# Refining a minibinder against TfoX

The binder covers a largely helical surface of the bacterial competence protein TfoX, where leucines and isoleucines lie among mostly acidic side chains. Nothing here comes from experiment: the structures and all effects on binding are computational predictions.

Target sequence: MKNLGPKSREWLASVGVHSWDDVARLGVVETYKMVKEAYPEKVTLNMLYGLQAGLLEIPWNELPQDIKDELKRQVEEM

Starting minibinder (85 residues): MSEEEIEKLVEKLLKKFPKPDRKFTEKVLKRMSKVQKELGVEVDLNKLIDEAAEHAKKRIANGLLAFIQKFFKEVFELAEEKERQ

Structure prediction before any mutation:
Amino acid sequence: MKNLGPKSREWLASVGVHSWDDVARLGVVETYKMVKEAYPEKVTLNMLYGLQAGLLEIPWNELPQDIKDELKRQVEEM
Amino acid sequence: MSEEEIEKLVEKLLKKFPKPDRKFTEKVLKRMSKVQKELGVEVDLNKLIDEAAEHAKKRIANGLLAFIQKFFKEVFELAEEKERQ
């Protein structure tokens, strides 16, 4: 999974996520919730934003705040 | 998608979903075009735009994100269907 650090890839692999295709199939919010549940003390909202940016093939600093805010709202509603 | 098709969709999206901006909207559509090409499928993007607009009204949500989410769900469903043929 290009553009993710080794720790992020390790955590994702532990919950069955090995590719960006897996992220797309599950959804960014669902993928985040799975890995957050597995590693609650290590996984932060930066993972959520990074998953969305990676799926779009853009740098992390190019994900707009409006999109970040909506992603955060979605994870807090569930 | 051709450059002309992308530009027409950018204008349609910005009219319905002005946030965050044109630059990001263009990047999204270019990514969607690449994904469709790589998977060998076409998503009915006009249908998804309309669905995302309705979703955003109900939830007072960011409509562009809803469009992105619906695209990835749809494109992989179509790809799976193609593999079964």
């Amino acid at each position: 999974m290009k553009n993710l650090g080794p720790k992020s890839r390790e955590w994702l692999a532990s919950v069955g996520v090995h590719s960006w295709d897996d992220v797309a199939r599950l959804g960014v919010v669902e993928t985040y919730k799975m890995v957050k549940e597995a590693y609650p003390e290590k996984v932060t909202l930066n993972m959520l934003y990074g998953l969305q940016a990676g799926l779009l093939e853009i740098p992390w600093n190019e994900l707009p705040q409006d999109i970040k805010d909506e992603l955060k709202r979605q994870v807090e509603e569930m | 998608m051709s450059e002309e098709e992308i530009e027409k969709l950018v204008e349609k999206l910005l009219k319905k979903f002005p946030k965050p901006d044109r630059k990001f909207t263009e990047k999204v559509l270019k990514r969607m075009s690449k994904v469709q090409k790589e998977l060998g499928v076409e998503v009915d993007l006009n249908k998804l735009i309309d669905e995302a607009a309705e979703h955003a009204k109900k939830r007072i949500a960011n409509g562009l994100l809803a469009f992105i989410q619906k695209f990835f769900k749809e494109v992989f469903e179509l790809a799976e269907e193609k593999e079964r043929q």

Each round mutates the working design, which is the best so far and initially the starting sequence. Residues belong to the binder unless identified as the target's.

## Round 1: Leu39Lys/Ala61Val/Phe72Glu/Phe76His

In helix 4, Phe72 rests against target Ala24 and Leu55, and Phe76 against target Asp21, Ala24 and Arg25. Loop residue Ala61 grazes target Glu70 and Arg73, while Leu39 in helix 2 has no lasting contact.

Predicted binding is sharply reduced, with no reliable pose. A charge placed against nonpolar side chains at position 72 is a plausible cause, though any of the mutations could contribute.

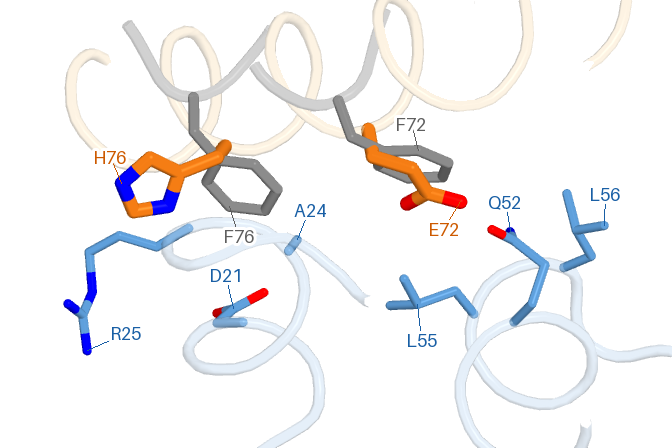
Phe76His and Phe72Glu near target Asp21, Ala24, Arg25 and Leu55, with old side chains gray, new ones orange and target residues blue. The close-ups each come from a single predicted structure, whose polar contacts are dashed; some don't hold up in repeat predictions, and the text doesn't count them.

## Round 2: Ala61Asn/Leu65Lys/Ile68Tyr/Phe76Pro

Besides Ala61 and Phe76, this round changes two more helix 4 residues: Leu65, which lies against target Ile67, Glu70 and Leu71, and Ile68, which meets target Leu56.

The variant comes out far behind in the prediction and cannot be placed with confidence. Lysine brings charge to a greasy contact, tyrosine adds bulk and proline tends to break helices, so several explanations are possible.

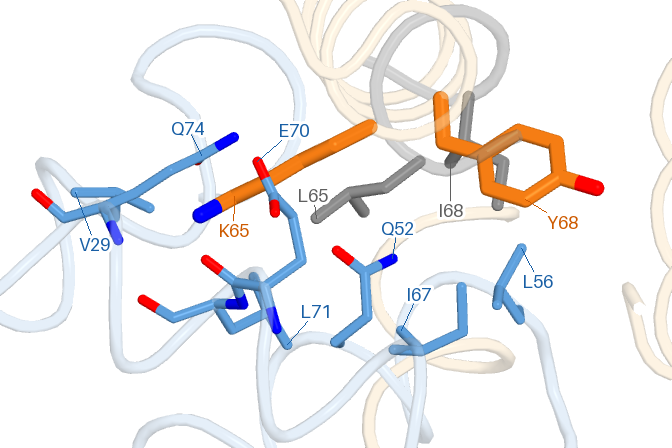
Leu65Lys and Ile68Tyr, overlaid on the earlier pose, near target Leu56, Ile67, Glu70 and Leu71.

## Round 3: Phe24His/Lys34Glu/Arg59Thr/Ala61Leu

Phe24 in helix 2 nestles among target Leu56, Ile58, Leu63, Pro64 and Ile67. Lys34 (helix 2) and Arg59 (helix 3) form salt bridges with target Glu57 and Glu77, respectively, and Ala61 is peripheral.

The modelled interaction gets weaker. His24 hydrogen-bonds to the backbone of target Glu62 but keeps only target Pro64 as a packing partner. Glu34 faces the like charge of target Glu57, Thr59 loses contact and Leu61 stays marginal. The backbone of Asn62 also loses its hydrogen bond to target Glu70. These losses probably outweigh a new salt bridge from Glu80 to target Arg25.

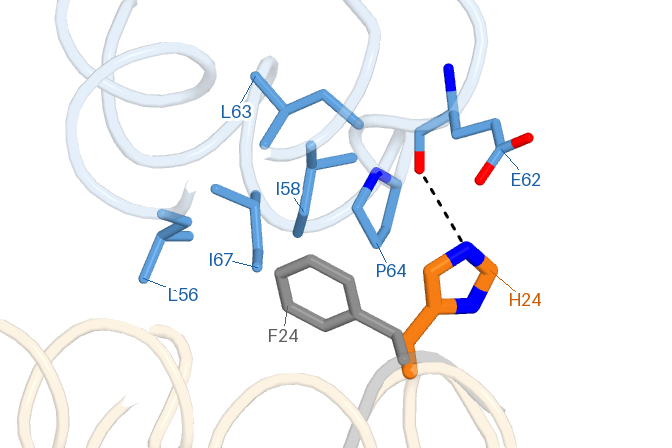
Phe24His among target Leu56, Ile58, Glu62, Leu63, Pro64 and Ile67.

## Round 4: Val28Leu/Arg31Tyr/Gln69Asp/Phe76Leu

In helix 2, Val28 brushes target Leu56. Arg31 hydrogen-bonds to the backbone of target Leu55, lies along target Leu56 and Glu57, and pairs with the latter's charge. In helix 4, Gln69 hydrogen-bonds to target Gln74, and Phe76 covers the patch around target Ala24.

Predicted binding is reduced. Tyr31 preserves the backbone bond and packing but not the salt bridge, Asp69 loses target Gln74, and Leu76 loses target Ala24. Leu28 remains marginal, while Phe24 slips from target Ile58 and Leu63. The combined losses may explain the result.

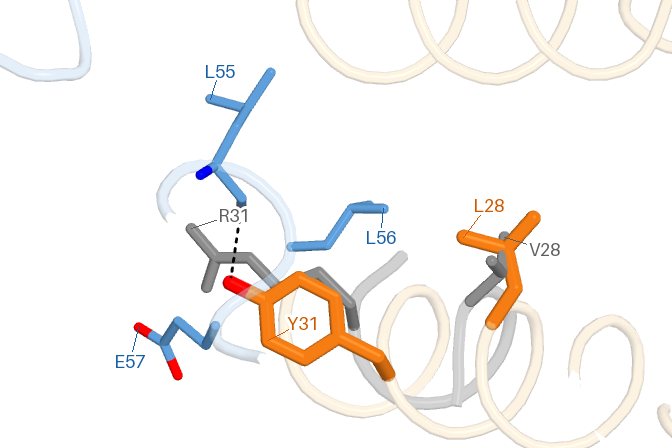
Arg31Tyr and Val28Leu beside target Leu55, Leu56 and Glu57.

## Round 5: Lys19Tyr

Lys19 sits in a loop and leans on target Asp66.

Predicted binding is essentially unchanged, and the working design keeps its lysine. Tyr19 touches the same aspartate. Lys27 gains contact with target Ile58 and Asn62 with target Asp66, but Pro20 leaves target Pro64, Asp66 and Ile67, so gains and losses may cancel.

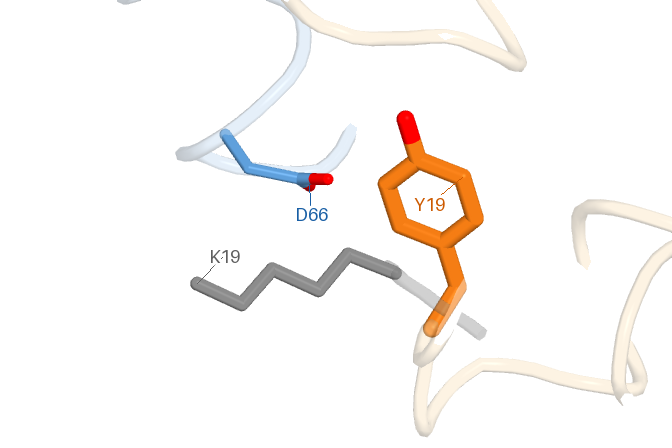
Lys19Tyr next to target Asp66.

## Round 6: Lys19Gln/Arg59Gln/Gln69Glu/Phe72Met

The original residues all meet the target: Lys19 at its Asp66, Arg59 at its Glu77, Gln69 at its Gln74, and Phe72 at its Ala24 and Leu55.

The modelled interaction gets much weaker, leaving no dependable pose. The binder becomes more negative opposite an acidic surface and also loses an aromatic ring, and either could matter.

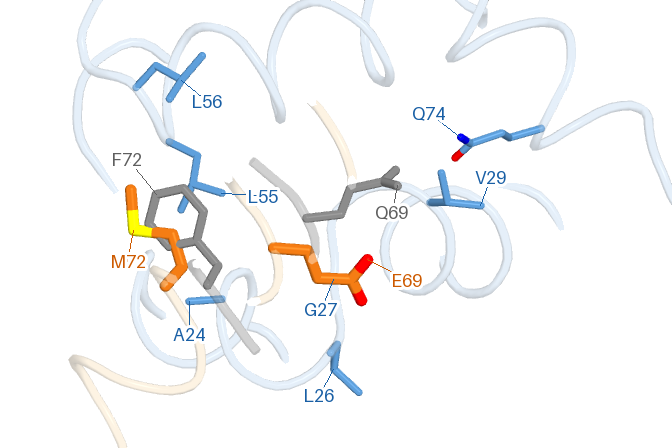
Phe72Met and Gln69Glu near target Ala24, Leu55 and Gln74.

## Round 7: Arg31Tyr/Lys34Leu/Ile68Met/Phe76Trp

Arg31 and Lys34 both pair with target Glu57. Ile68 contacts target Leu56, and Phe76 spans target Asp21, Ala24 and Arg25.

In the prediction, this variant falls far behind and finds no convincing placement. Removing both positive partners of target Glu57 is probably costly, although the bulky tryptophan could also interfere.

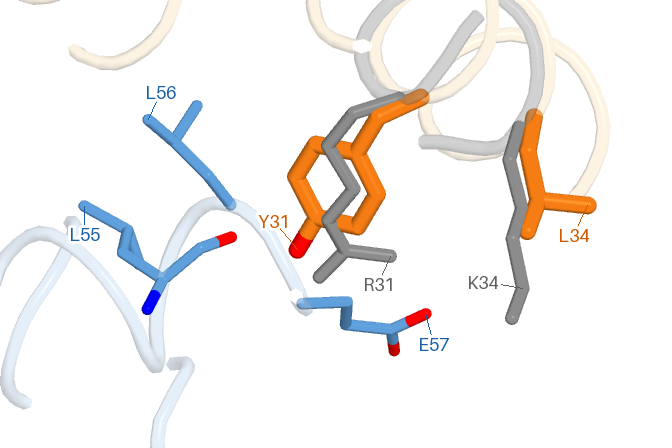
Arg31Tyr and Lys34Leu, overlaid on the earlier pose, beside target Leu55, Leu56 and Glu57.

## Round 8: Val28Lys

Val28 makes only glancing contact with target Leu56.

Predicted binding drops steeply, and the pose becomes uncertain. Leucine here still allowed a pose in round 4, which suggests that a long, charged side chain fits poorly beside the target's leucine. Even a light contact can mark a sensitive position.

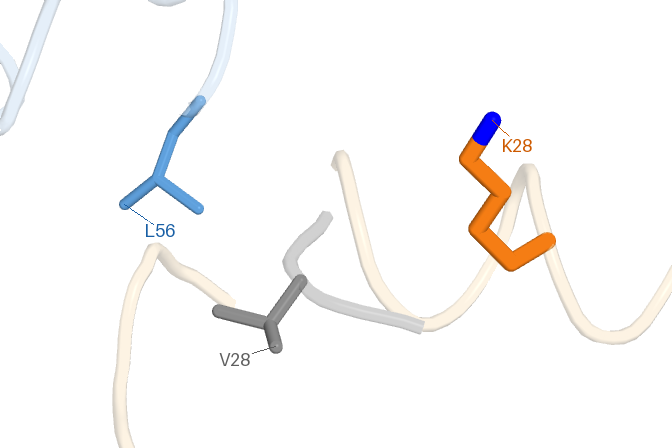
Val28Lys, overlaid on the earlier pose, near target Leu56.

## Round 9: Ala61Val/Phe72Glu

This pair from round 1 replaces the peripheral Ala61 and the ring that meets target Ala24 and Leu55.

Again the modelled interaction is far weaker, without a trustworthy pose, so round 1's other mutations are not needed for that result. Glu72 is the likelier cause, since position 61 held a larger leucine in round 3 without losing the pose.

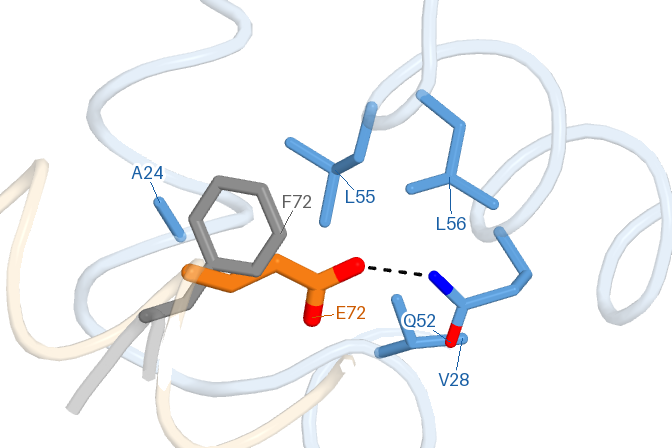
Phe72Glu near target Ala24, Leu55 and Leu56.

## Round 10: Arg31Leu/Ile60Val/Asn62Arg/Leu65Ala

Arg31 engages target Leu55, Leu56 and Glu57. In the loop before helix 4, Ile60 skims target Arg73 and Asn62 bonds through its backbone to target Glu70. Leu65 covers target Ile67, Glu70 and Leu71.

Predicted binding is greatly reduced, and no clear pose emerges. Leucine cannot reproduce arginine's polar bonds and alanine fills less space than leucine, so two separate parts of the interface may suffer together.

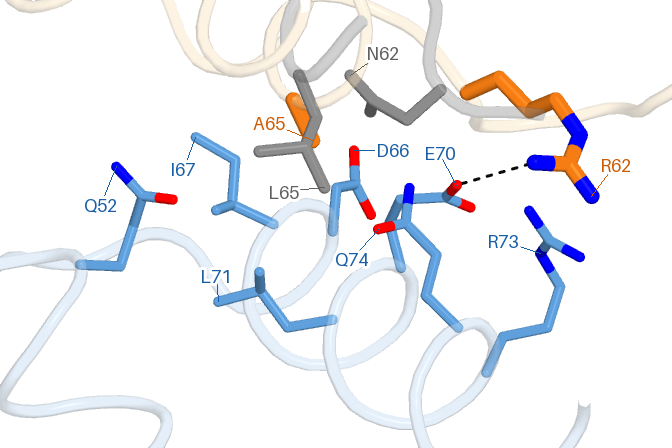
Leu65Ala and Asn62Arg near target Ile67, Glu70 and Leu71.

## Round 11: Arg59Leu/Ile68Met

Arg59 pairs with target Glu77, and Ile68 sits against target Leu56.

The variant comes out behind in the prediction. Met68 keeps its contact, but Leu59 merely grazes target Arg73, and Asn62 loses its backbone bond to target Glu70. Those polar losses offer a likely explanation, despite Glu80 pairing with target Arg25.

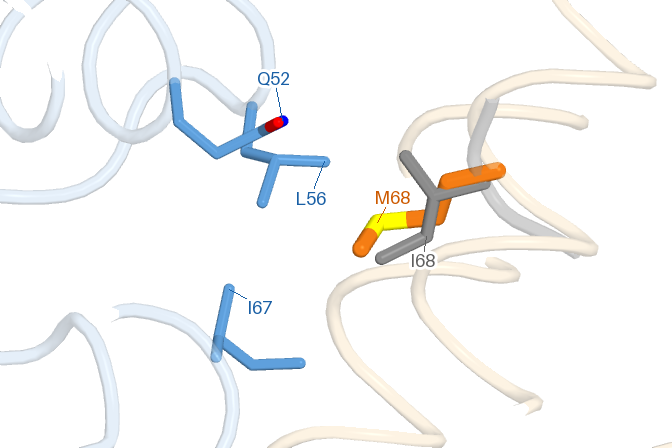
Ile68Met near target Gln52, Leu56 and Ile67.

## Round 12: Lys27Tyr/Ala61Arg

Lys27 in helix 2 forms a salt bridge with target Glu62, while Ala61 lies at the fringe of target Glu70 and Arg73.

The modelled interaction weakens. Tyr27 trades the salt bridge for packing on target Ile58 and hydrogen bonds to the backbone of target Leu56 and Glu57. Arg61 bonds through its backbone to target Glu70 as Asn62 lets go, but sits near the positive target Arg73. Poorer charge matching may outweigh the new bonds.

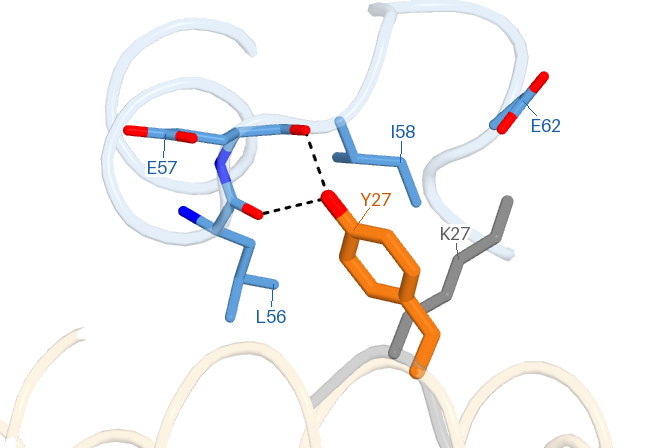
Lys27Tyr near target Leu56, Glu57, Ile58 and Glu62.

## Round 13: Pro20Lys/Lys34Arg/Leu65Tyr/Phe72Met

Loop residue Pro20 rests on target Pro64, Asp66 and Ile67, and Lys34 pairs with target Glu57. Leu65 and Phe72 meet target Leu71 and Leu55, respectively, among other neighbors.

Predicted binding falls a long way, with no credible pose. Arginine preserves the charge at position 34, so suspicion falls more on the reshaped nonpolar contacts.

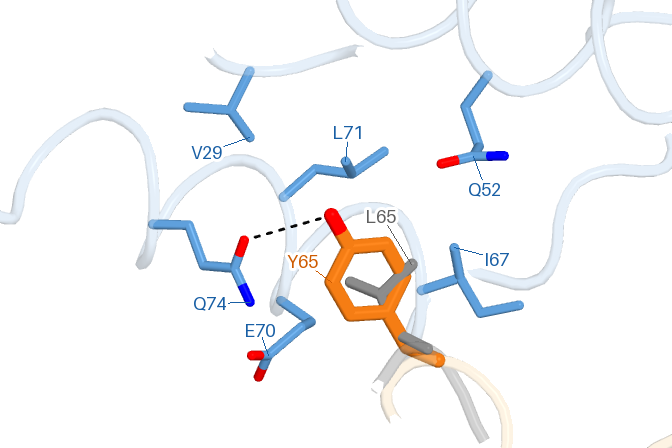
Leu65Tyr near target Ile67, Glu70, Leu71 and Gln74.

## Round 14: Phe72Leu

Only the ring against target Ala24 and Leu55 changes.

The variant lands far behind in the prediction and lacks a reliable pose. Leucine is also hydrophobic, so the size or flat shape of phenylalanine seems to matter. This fits the earlier results with glutamate and methionine here.

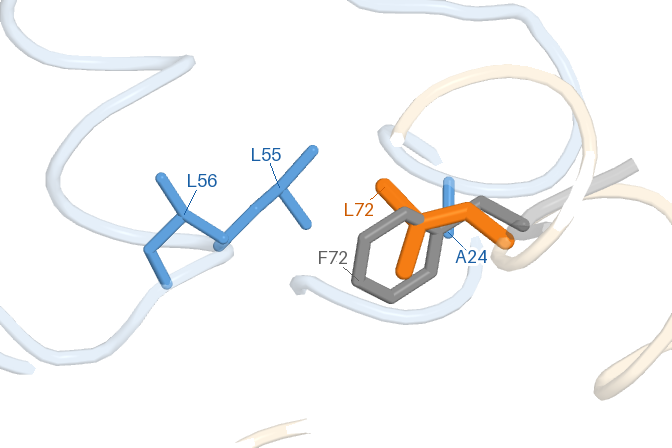
Phe72Leu near target Ala24, Leu55 and Leu56.

## Round 15: Leu64Met/Phe76Tyr

Leu64 in helix 4 has no persistent target contact, whereas Phe76 lies over target Asp21, Ala24 and Arg25.

Predicted binding is improved, and this becomes the working design. Tyr76 retains the ring's packing and adds a hydrogen bond to target Asp21, while Met64 reaches target Ile67. Either could supply the gain. Pro20 loses target Asp66, and Glu80 pairs with target Arg25, though that bridge also appears in variants that fall behind.

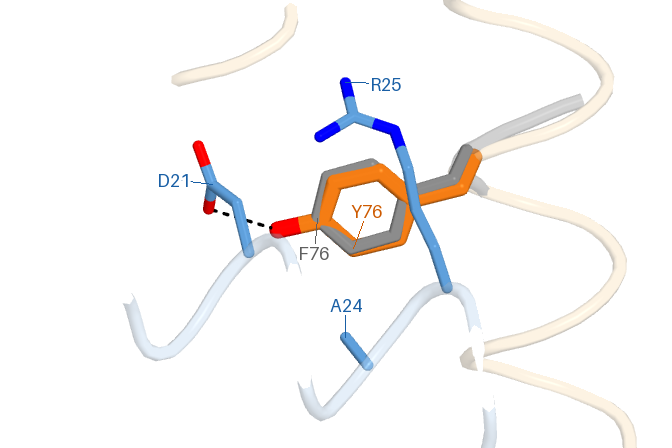
Phe76Tyr against target Asp21, Ala24 and Arg25.

## Round 16: Glu77Arg

The binder's own Glu77, in helix 4, has no regular partner on the target.

The modelled interaction gets stronger, and the mutation joins the working design. Arg77 has no partner either, so contacts do not explain the gain. Longer-range attraction to the acidic target is one possibility.

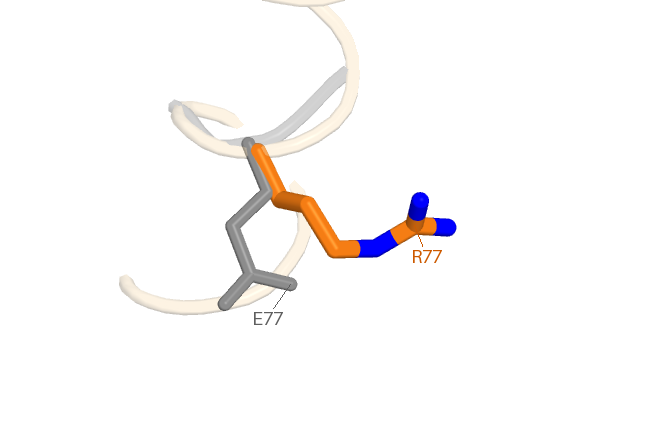
Glu77Arg, with no target residue close enough to be drawn.

## Round 17: Leu29Met/Gln36Met/His55Glu/Ala66Leu

Leu29 and Gln36 lie in helix 2, His55 in helix 3 and Ala66 in helix 4. None is in sustained contact with the target.

The variant comes out far ahead in the prediction and becomes the working design. Of the new residues, only Leu66 reaches the target, just brushing its Gln74. The model regains the Arg59 salt bridge to target Glu77 and the Asn62 backbone bond to target Glu70, while Met64 leaves target Ile67. The mutations may steady the binder's fold, but none can be credited individually.

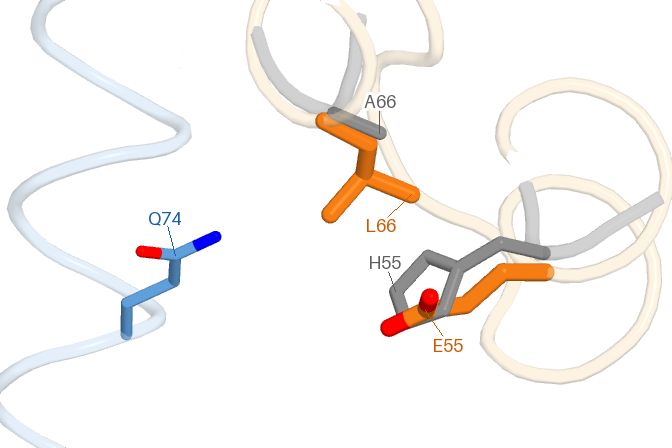
Ala66Leu and His55Glu, shown with target Gln74.

## What TfoX wants from a binder

The best design carries Leu29Met/Gln36Met/His55Glu/Leu64Met/Ala66Leu/Phe76Tyr/Glu77Arg. Its predicted binding is greatly improved over the start, with a confidently modelled interface.

Final sequence: MSEEEIEKLVEKLLKKFPKPDRKFTEKVMKRMSKVMKELGVEVDLNKLIDEAAEEAKKRIANGMLLFIQKFFKEVYRLAEEKERQ

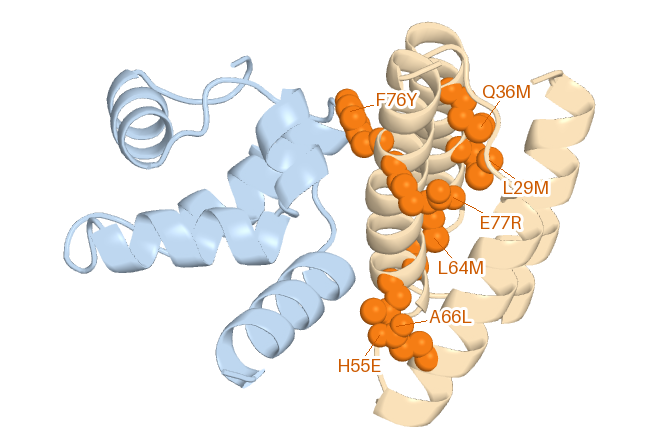
The final complex, with the target pale blue, the binder pale orange and side chains that differ from the start as orange spheres.

The predictions favor a well-fitted nonpolar center: Phe72 on target Leu55; Phe24, Val28 and Ile68 around target Leu56; and Pro20 and Leu65 beside target Ile67. Single mutations give the clearest warnings, against leucine at 72 and lysine at 28. Most other preferences are inferred from combined changes.

Around that center, the models favor positive side chains facing the target's glutamates: Lys27 for its Glu62, Arg31 and Lys34 for its Glu57, and Arg59 for its Glu77. Hydrogen bonds from Asn62, Gln69 and Tyr76 reach target Glu70, Gln74 and Asp21, respectively, and Glu80 complements target Arg25.

The predictions argue against putting charge into the nonpolar contacts, giving up salt bridges or bringing like charges together. They favor preserving this interface while also exploring positions that hardly touch the target, where the largest computed gain arises.